A binder to this helical face of RsbW, a serine-protein kinase from Thermotogota, has to cover exposed hydrophobic side chains while satisfying the charged groups among them. Burying the former is usually rewarded, whereas burying the latter without a partner carries a cost. All structures and binding effects described here were computed rather than measured, and they may be mistaken.

Target sequence: MTERLSIEFNAIIDHVRVIRGALRSFLRSKEINATQVFDTELALSEAVVNVIKHTYRFEPTQTVYLTILWEPEERACTFLLEDSGKTVSPEKMLSRDLDDLKDHGLGVYIIKSLMDEVTYSPREDGSGNRLTMKKRFRP

Starting nanobody: QVQLQESGGGLVQAGGSLRLSCKASGITVNFPLTTWYRQAPGKERELVALISAGGITNTVDSVKGRFTISRDNVQNTVYLEMNNLKPEDTAVYYCNAREVDTWEQYWGQGTQVTVSS

Computed backbone of the complex, before any changes:
Amino acid sequence: MTERLSIEFNAIIDHVRVIRGALRSFLRSKEINATQVFDTELALSEAVVNVIKHTYRFEPTQTVYLTILWEPEERACTFLLEDSGKTVSPEKMLSRDLDDLKDHGLGVYIIKSLMDEVTYSPREDGSGNRLTMKKRFRP
Amino acid sequence: QVQLQESGGGLVQAGGSLRLSCKASGITVNFPLTTWYRQAPGKERELVALISAGGITNTVDSVKGRFTISRDNVQNTVYLEMNNLKPEDTAVYYCNAREVDTWEQYWGQGTQVTVSS
């Protein structure tokens, strides 16, 4: 049975630590080993920081929406990370790469390195952006 | 606190090899990510390679096939093996460790790599 956890929070960097703690507890309850848990926390943290810093430019009244889906048969986790920011052009989305690797392109590079699937799209209601990330865990 | 020390740089002829080391010391934390950067004169610092806590590695296209990143968890050291070096690889090489809970980054002092033709 698919499990769902939804969290919304203000765009405050300190909240990322709370989200990581929640994710860590969740993944450990699925008996995922520590190194895969750390890699997943890192990718999610980079994604959340990217929204707070680049999409919202540290405006703390903005809201970040995170949905975590667990698929037990695949042993896979899907993260839906949504914002209320302006939609970025498709060629600038997840293809921000070598020139951006100097400082903040590193976050996108990390996400793509650690996640099995990464897609970026508008939210269904047009109110912002959605980053979808999926990771399949080794037994 | 956390301290990173790079070593292994030097002067080498084009086509040669070097192995850089980044040794972490000090108190604290598992580093979920360690990266190597380089900065050539007059250029901005750029990513070269990364290794995650889970052992996932990646290198940028310009050095793929020539550079390899690895970790020795017993010695708390990350290595960058650099083969078939070219003059354009000349730079100061820095290691970076990122603390995921605090977003703090820790940098080493850098080690110079000079590749002569």

Residues are numbered sequentially along each chain, not by an antibody scheme. In the starting model, the binder's CDR2 ran from target F38 and D39 to the hydrophobic patch around Y109 and L114. Its CDR3 formed salt bridges with target R20, R24 and E46. Each round edited the reference, meaning the best binder so far, and was compared with it.

Round 1 tried G54Y/V100L, which was computed to be unfavorable. Binder G54 had made a backbone hydrogen bond to target D39, and tyrosine traded it for contact with F38. Leucine kept the backbone bond to target R20, while binder N58 lost its bond to target Y109. The missing hydrogen bonds plausibly outweighed the added packing.

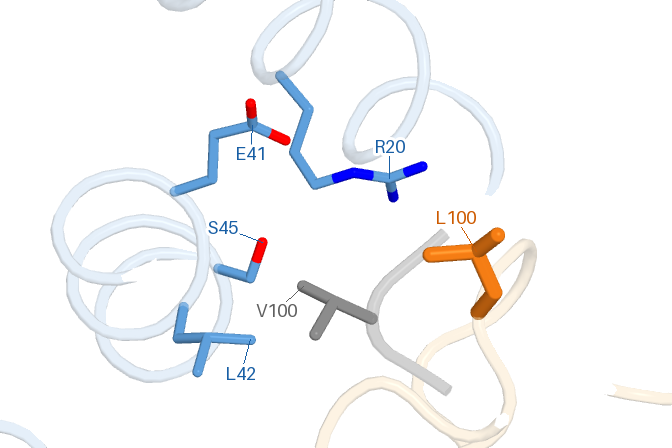
V100L is shown with the old side chain in gray, the new one in orange, and target R20, E41, L42 and S45 in blue. In every panel, a dashed line is a polar contact in that particular model; the text counts only contacts that most of the models share.

In round 2, G54N/N58Y made the nanobody far less likely to bind, by the model. The original residues had hydrogen-bonded to target D39, Y109 and S113. The variant could not be placed reliably, so its contacts were unknown and neither edit could be singled out.

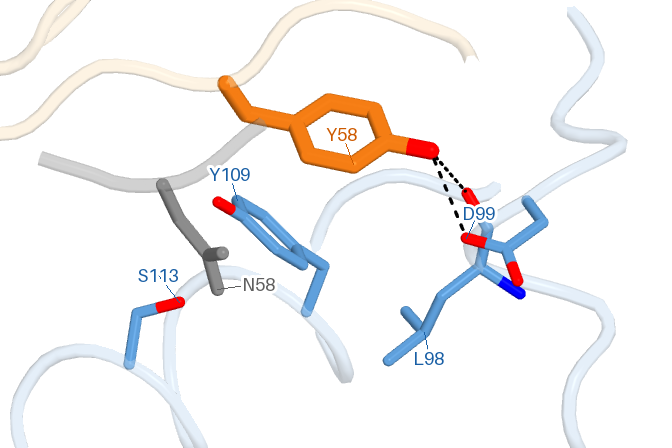
N58Y is shown with target L98, D99, Y109 and S113.

V100K, in round 3, was computed to be about neutral and was not kept. The binder shifted, and lysine reached target F38 while preserving the backbone bond to R20. A main-chain bond requires no particular side chain, which may explain the tolerance.

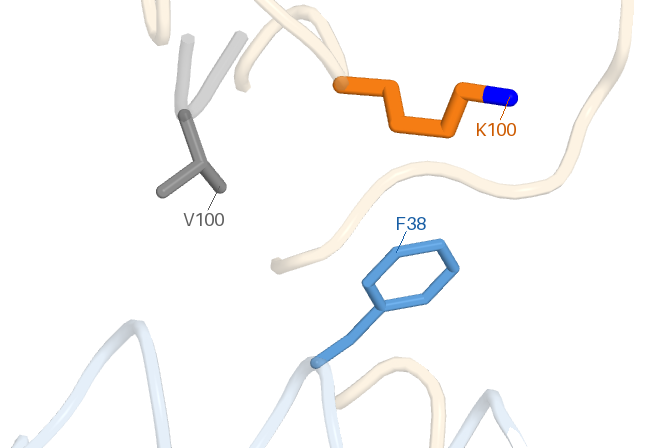
V100K is shown beside target F38, with the old binder laid onto the new pose.

Round 4 introduced S52G, and the computed effect was unfavorable. Serine had hydrogen-bonded to target D39, which glycine only grazed. A small hydroxyl is a good partner for a carboxylate, and its removal probably left the acid less well satisfied.

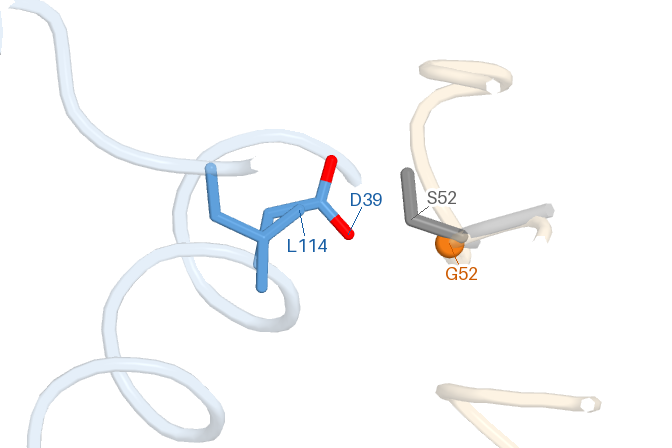
S52G is shown with target D39 and L114.

With A53T in round 5, the model rated binding less likely. Alanine had rested against target F38 and bonded through its backbone to D39. Threonine lost both interactions and merely brushed T35 and D39, suggesting that its branched side chain kept the loop from seating closely.

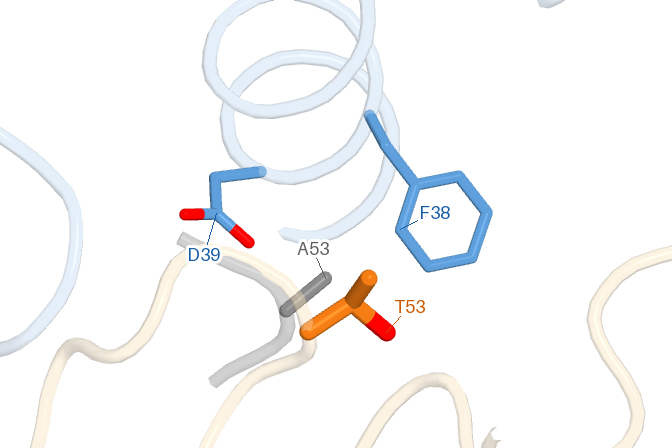
A53T is shown with target F38 and D39.

Round 6 combined S52M/D101Y and was computed to be unfavorable. Methionine exchanged the hydrogen bond to target D39 for contact with I110, S113 and L114. Tyrosine lay against target R20, F38 and E41 and made a backbone bond to R20, but the salt bridges to R20 and R24 were gone. Broader contact apparently did not repay the lost polar pairings.

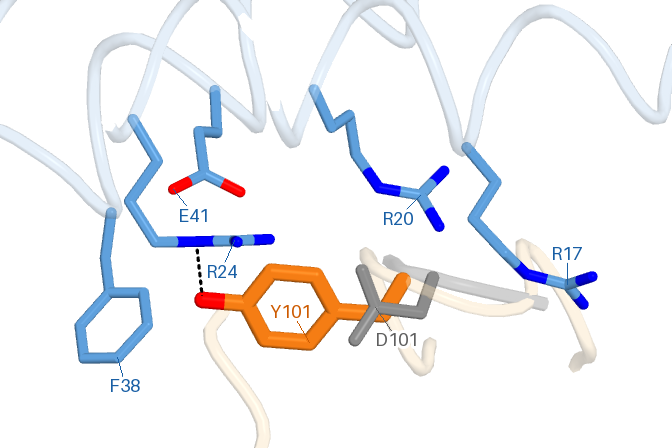
D101Y is shown with target R17, R20, R24, F38 and E41.

The A53N/T59I variant of round 7 was less likely to bind, by the model. The backbone bonds from binder position 53 to target D39 and from position 59 to target Y109 both disappeared, leaving only glancing contact with F38 and Y109. A new bond from binder W103 to target E46 seemed insufficient compensation.

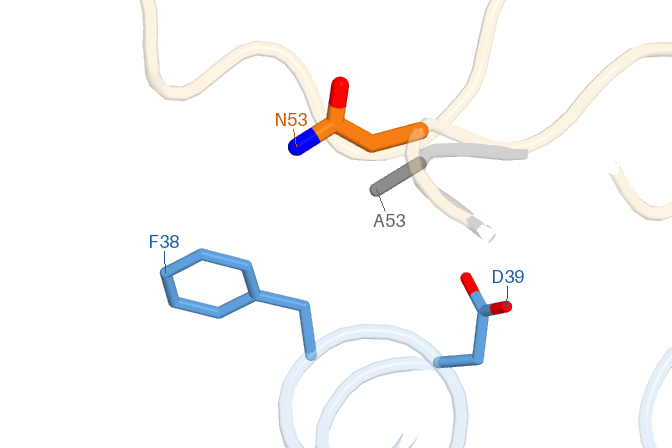
A53N is shown with target F38 and D39.

Round 8 tested L50D/D101A, computed to be strongly unfavorable. Leucine had covered target Y109, and aspartate had paired with R20 and R24. No dependable complex emerged. Placing a charge beside an aromatic patch and removing one beside two arginines could each have contributed.

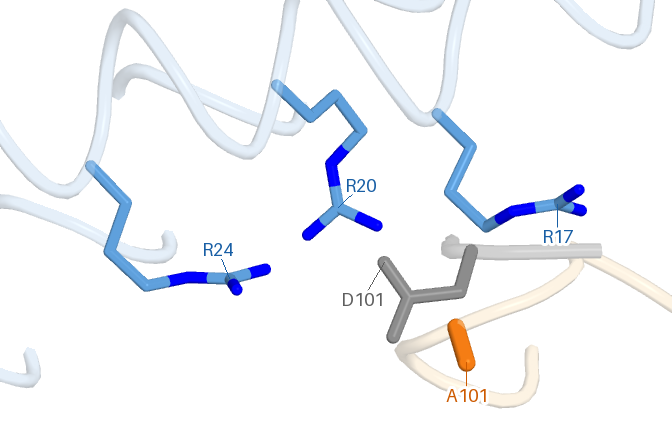
D101A is shown with target R17, R20 and R24, with the variant laid onto the earlier design's pose.

Round 9 made V100L alone, leaving predicted binding essentially unchanged and the reference in place. Leucine gave up the backbone bond to target R20 but gained packing against R20, E41 and L42. This neutral result pointed to G54Y as the likelier liability in round 1.

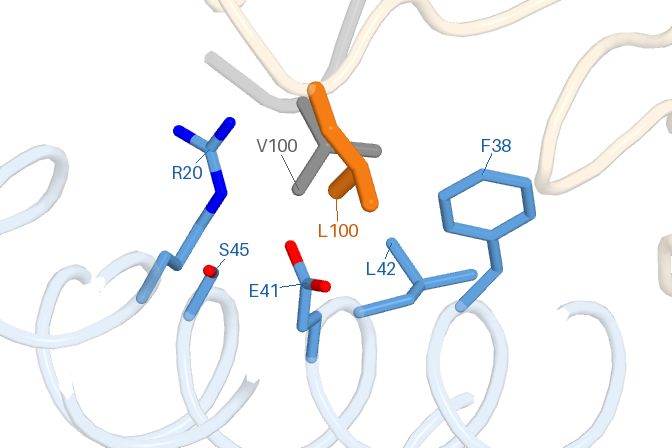
V100L is shown with target R20, F38, E41, L42 and S45.

S52Y, in round 10, made binding far less likely in the model, which found no convincing placement for the nanobody. Tyrosine has a hydroxyl, as serine does, but carries it at the end of a large ring. It probably could not fit where serine had met target D39.

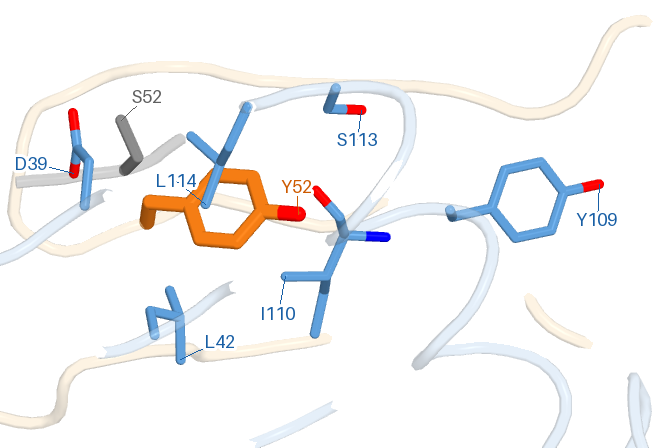
S52Y is shown with target D39, L42, Y109, I110, S113 and L114.

In round 11, L50Y/W103H was computed to be highly unfavorable. Leucine had contacted target Y109, while tryptophan had spread across R20, S45 and V49. The variant's arrangement was too uncertain to interpret, although crowding by tyrosine and reduced coverage by the smaller histidine were both possible causes.

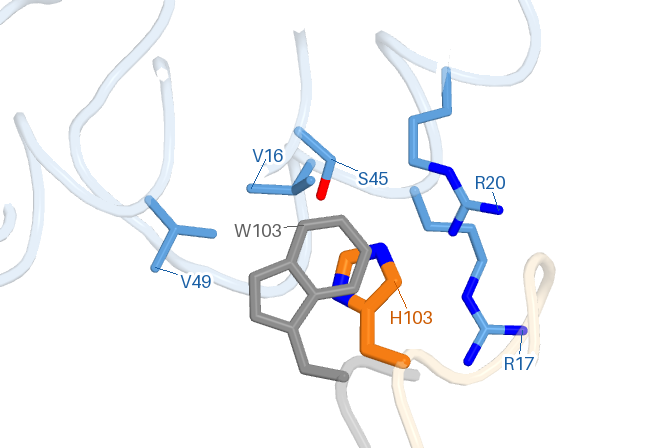
W103H is shown with target V16, R17, R20, S45 and V49.

Round 12 tried L50V, and the model judged it less likely to bind. Both side chains touched target Y109, so the contacts did not explain the difference. The shorter valine may have filled the space less completely.

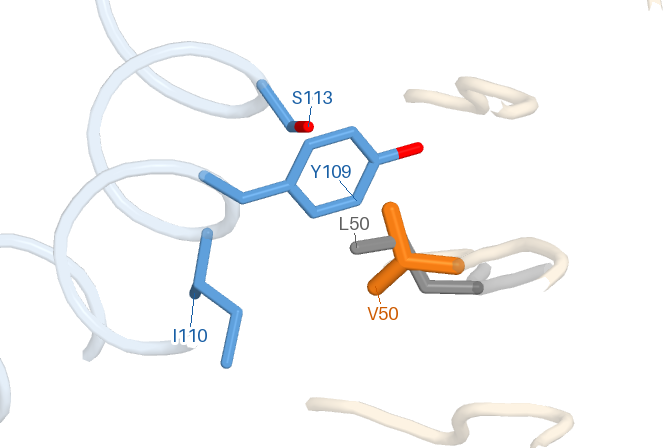
L50V is shown with target Y109, I110 and S113.

A53D/D101L followed in round 13, with a large unfavorable computed effect and no trustworthy binding geometry. One edit put an acid where alanine had met target F38 and D39, inviting repulsion from the latter. The other removed the partner of target R20 and R24. Their contributions could not be separated.

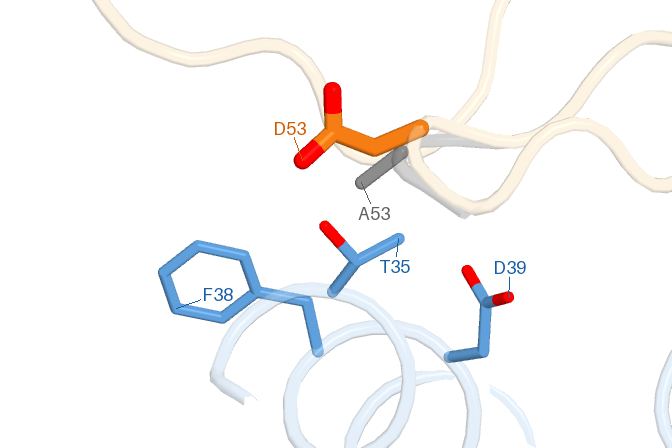
A53D is shown with target T35, F38 and D39.

Round 14 introduced N30M/G54S, which was computed to be strongly favorable and became the reference. In CDR1, asparagine had scarcely reached target F38, whereas methionine settled against T35. Serine retained the backbone bond to target D39, added a side-chain hydrogen bond to it, and contacted T35 and Q36. Elsewhere, binder Y37, L50 and A53 gained contact with target L106, S113 and T35, respectively. Fuller pairing of D39 and coverage of T35 both offered explanations, but neither edit was tested alone.

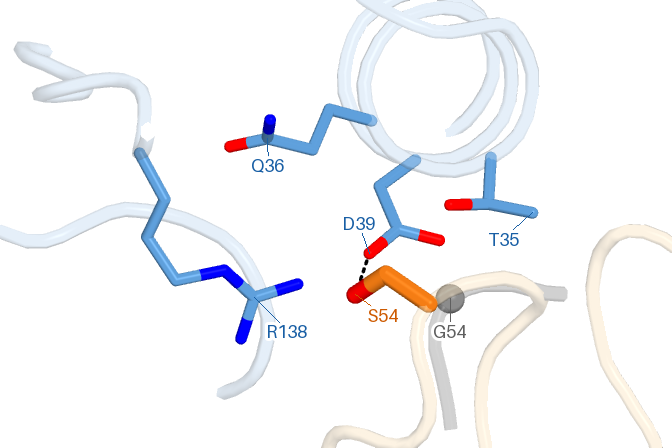
G54S is shown with target T35, Q36, D39 and R138.

On this new reference, round 15 made A53G, computed to be unfavorable. Alanine's contacts with target T35 and F38 and its backbone bond to D39 gave way to faint contact with T35 and D39. Binder S54 also lost its backbone bond to that acid. Removing the methyl group likely cost packing and loosened the loop.

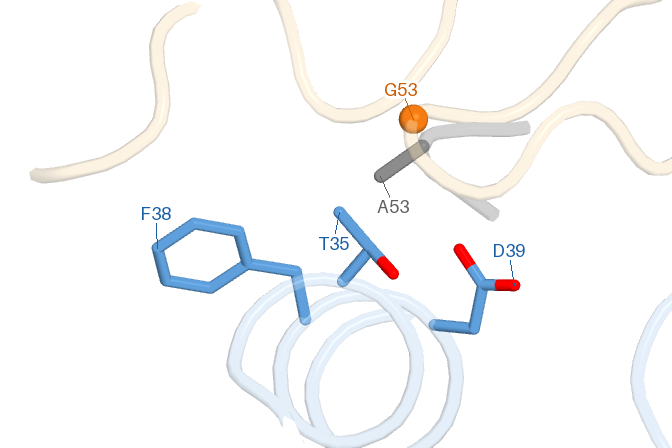
A53G is shown with target T35, F38 and D39.

In round 16, A53P made the nanobody more likely to bind, by the model, and was kept. Proline, which has no amide hydrogen, lost the backbone bond to target D39, but it maintained contact with T35 and F38 and extended it to L42. Binder V100 also gained contact with target L42. The compact ring may have filled this nonpolar space and steadied the loop, while binder S52 and S54 continued to satisfy the acid.

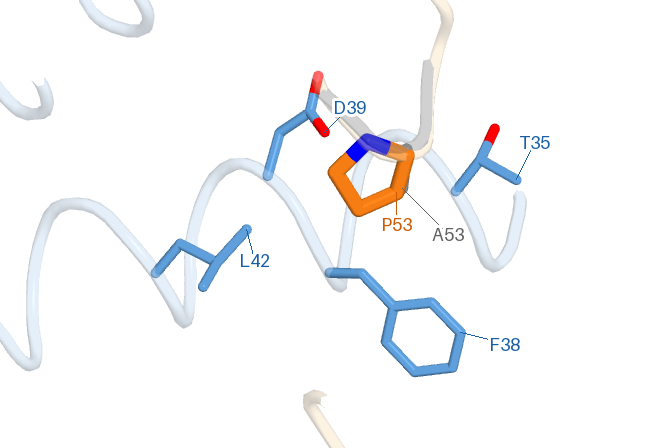
A53P is shown with target T35, F38, D39 and L42.

The best design overall carried N30M/A53P/S54 in place of the original N30, A53 and G54. It had a confidently modelled interface and was predicted to be far more likely to bind than the starting nanobody.

Final sequence: QVQLQESGGGLVQAGGSLRLSCKASGITVMFPLTTWYRQAPGKERELVALISPSGITNTVDSVKGRFTISRDNVQNTVYLEMNNLKPEDTAVYYCNAREVDTWEQYWGQGTQVTVSS

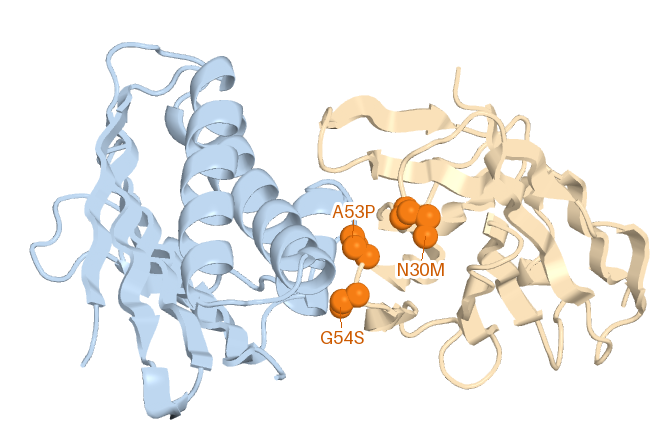
The whole final complex is shown with the target in pale blue, the binder in pale orange, and the side chains that differ from the start as orange spheres.

The predictions favored small hydrogen-bond donors around target D39, supplied by serines at binder positions 52 and 54. Between them, proline suited the surface of target T35, F38 and L42 better than alanine, whereas designs with glycine, threonine, asparagine or aspartate there fared worse. Methionine at binder position 30 was favored in combination with S54.

Elsewhere, the predictions favored keeping binder L50 against target Y109, N58 bonded to target Y109 and S113, an acid at position 101 facing target R24, and tryptophan at 103 over target R20 and S45. The evidence for the last three came only from paired edits. Binder position 100 accepted valine, leucine or lysine. The changes to avoid were bulky residues at 52 or 54, shortening L50, and trading the polar partners of target D39 for extra hydrophobic contact without leaving others to satisfy it.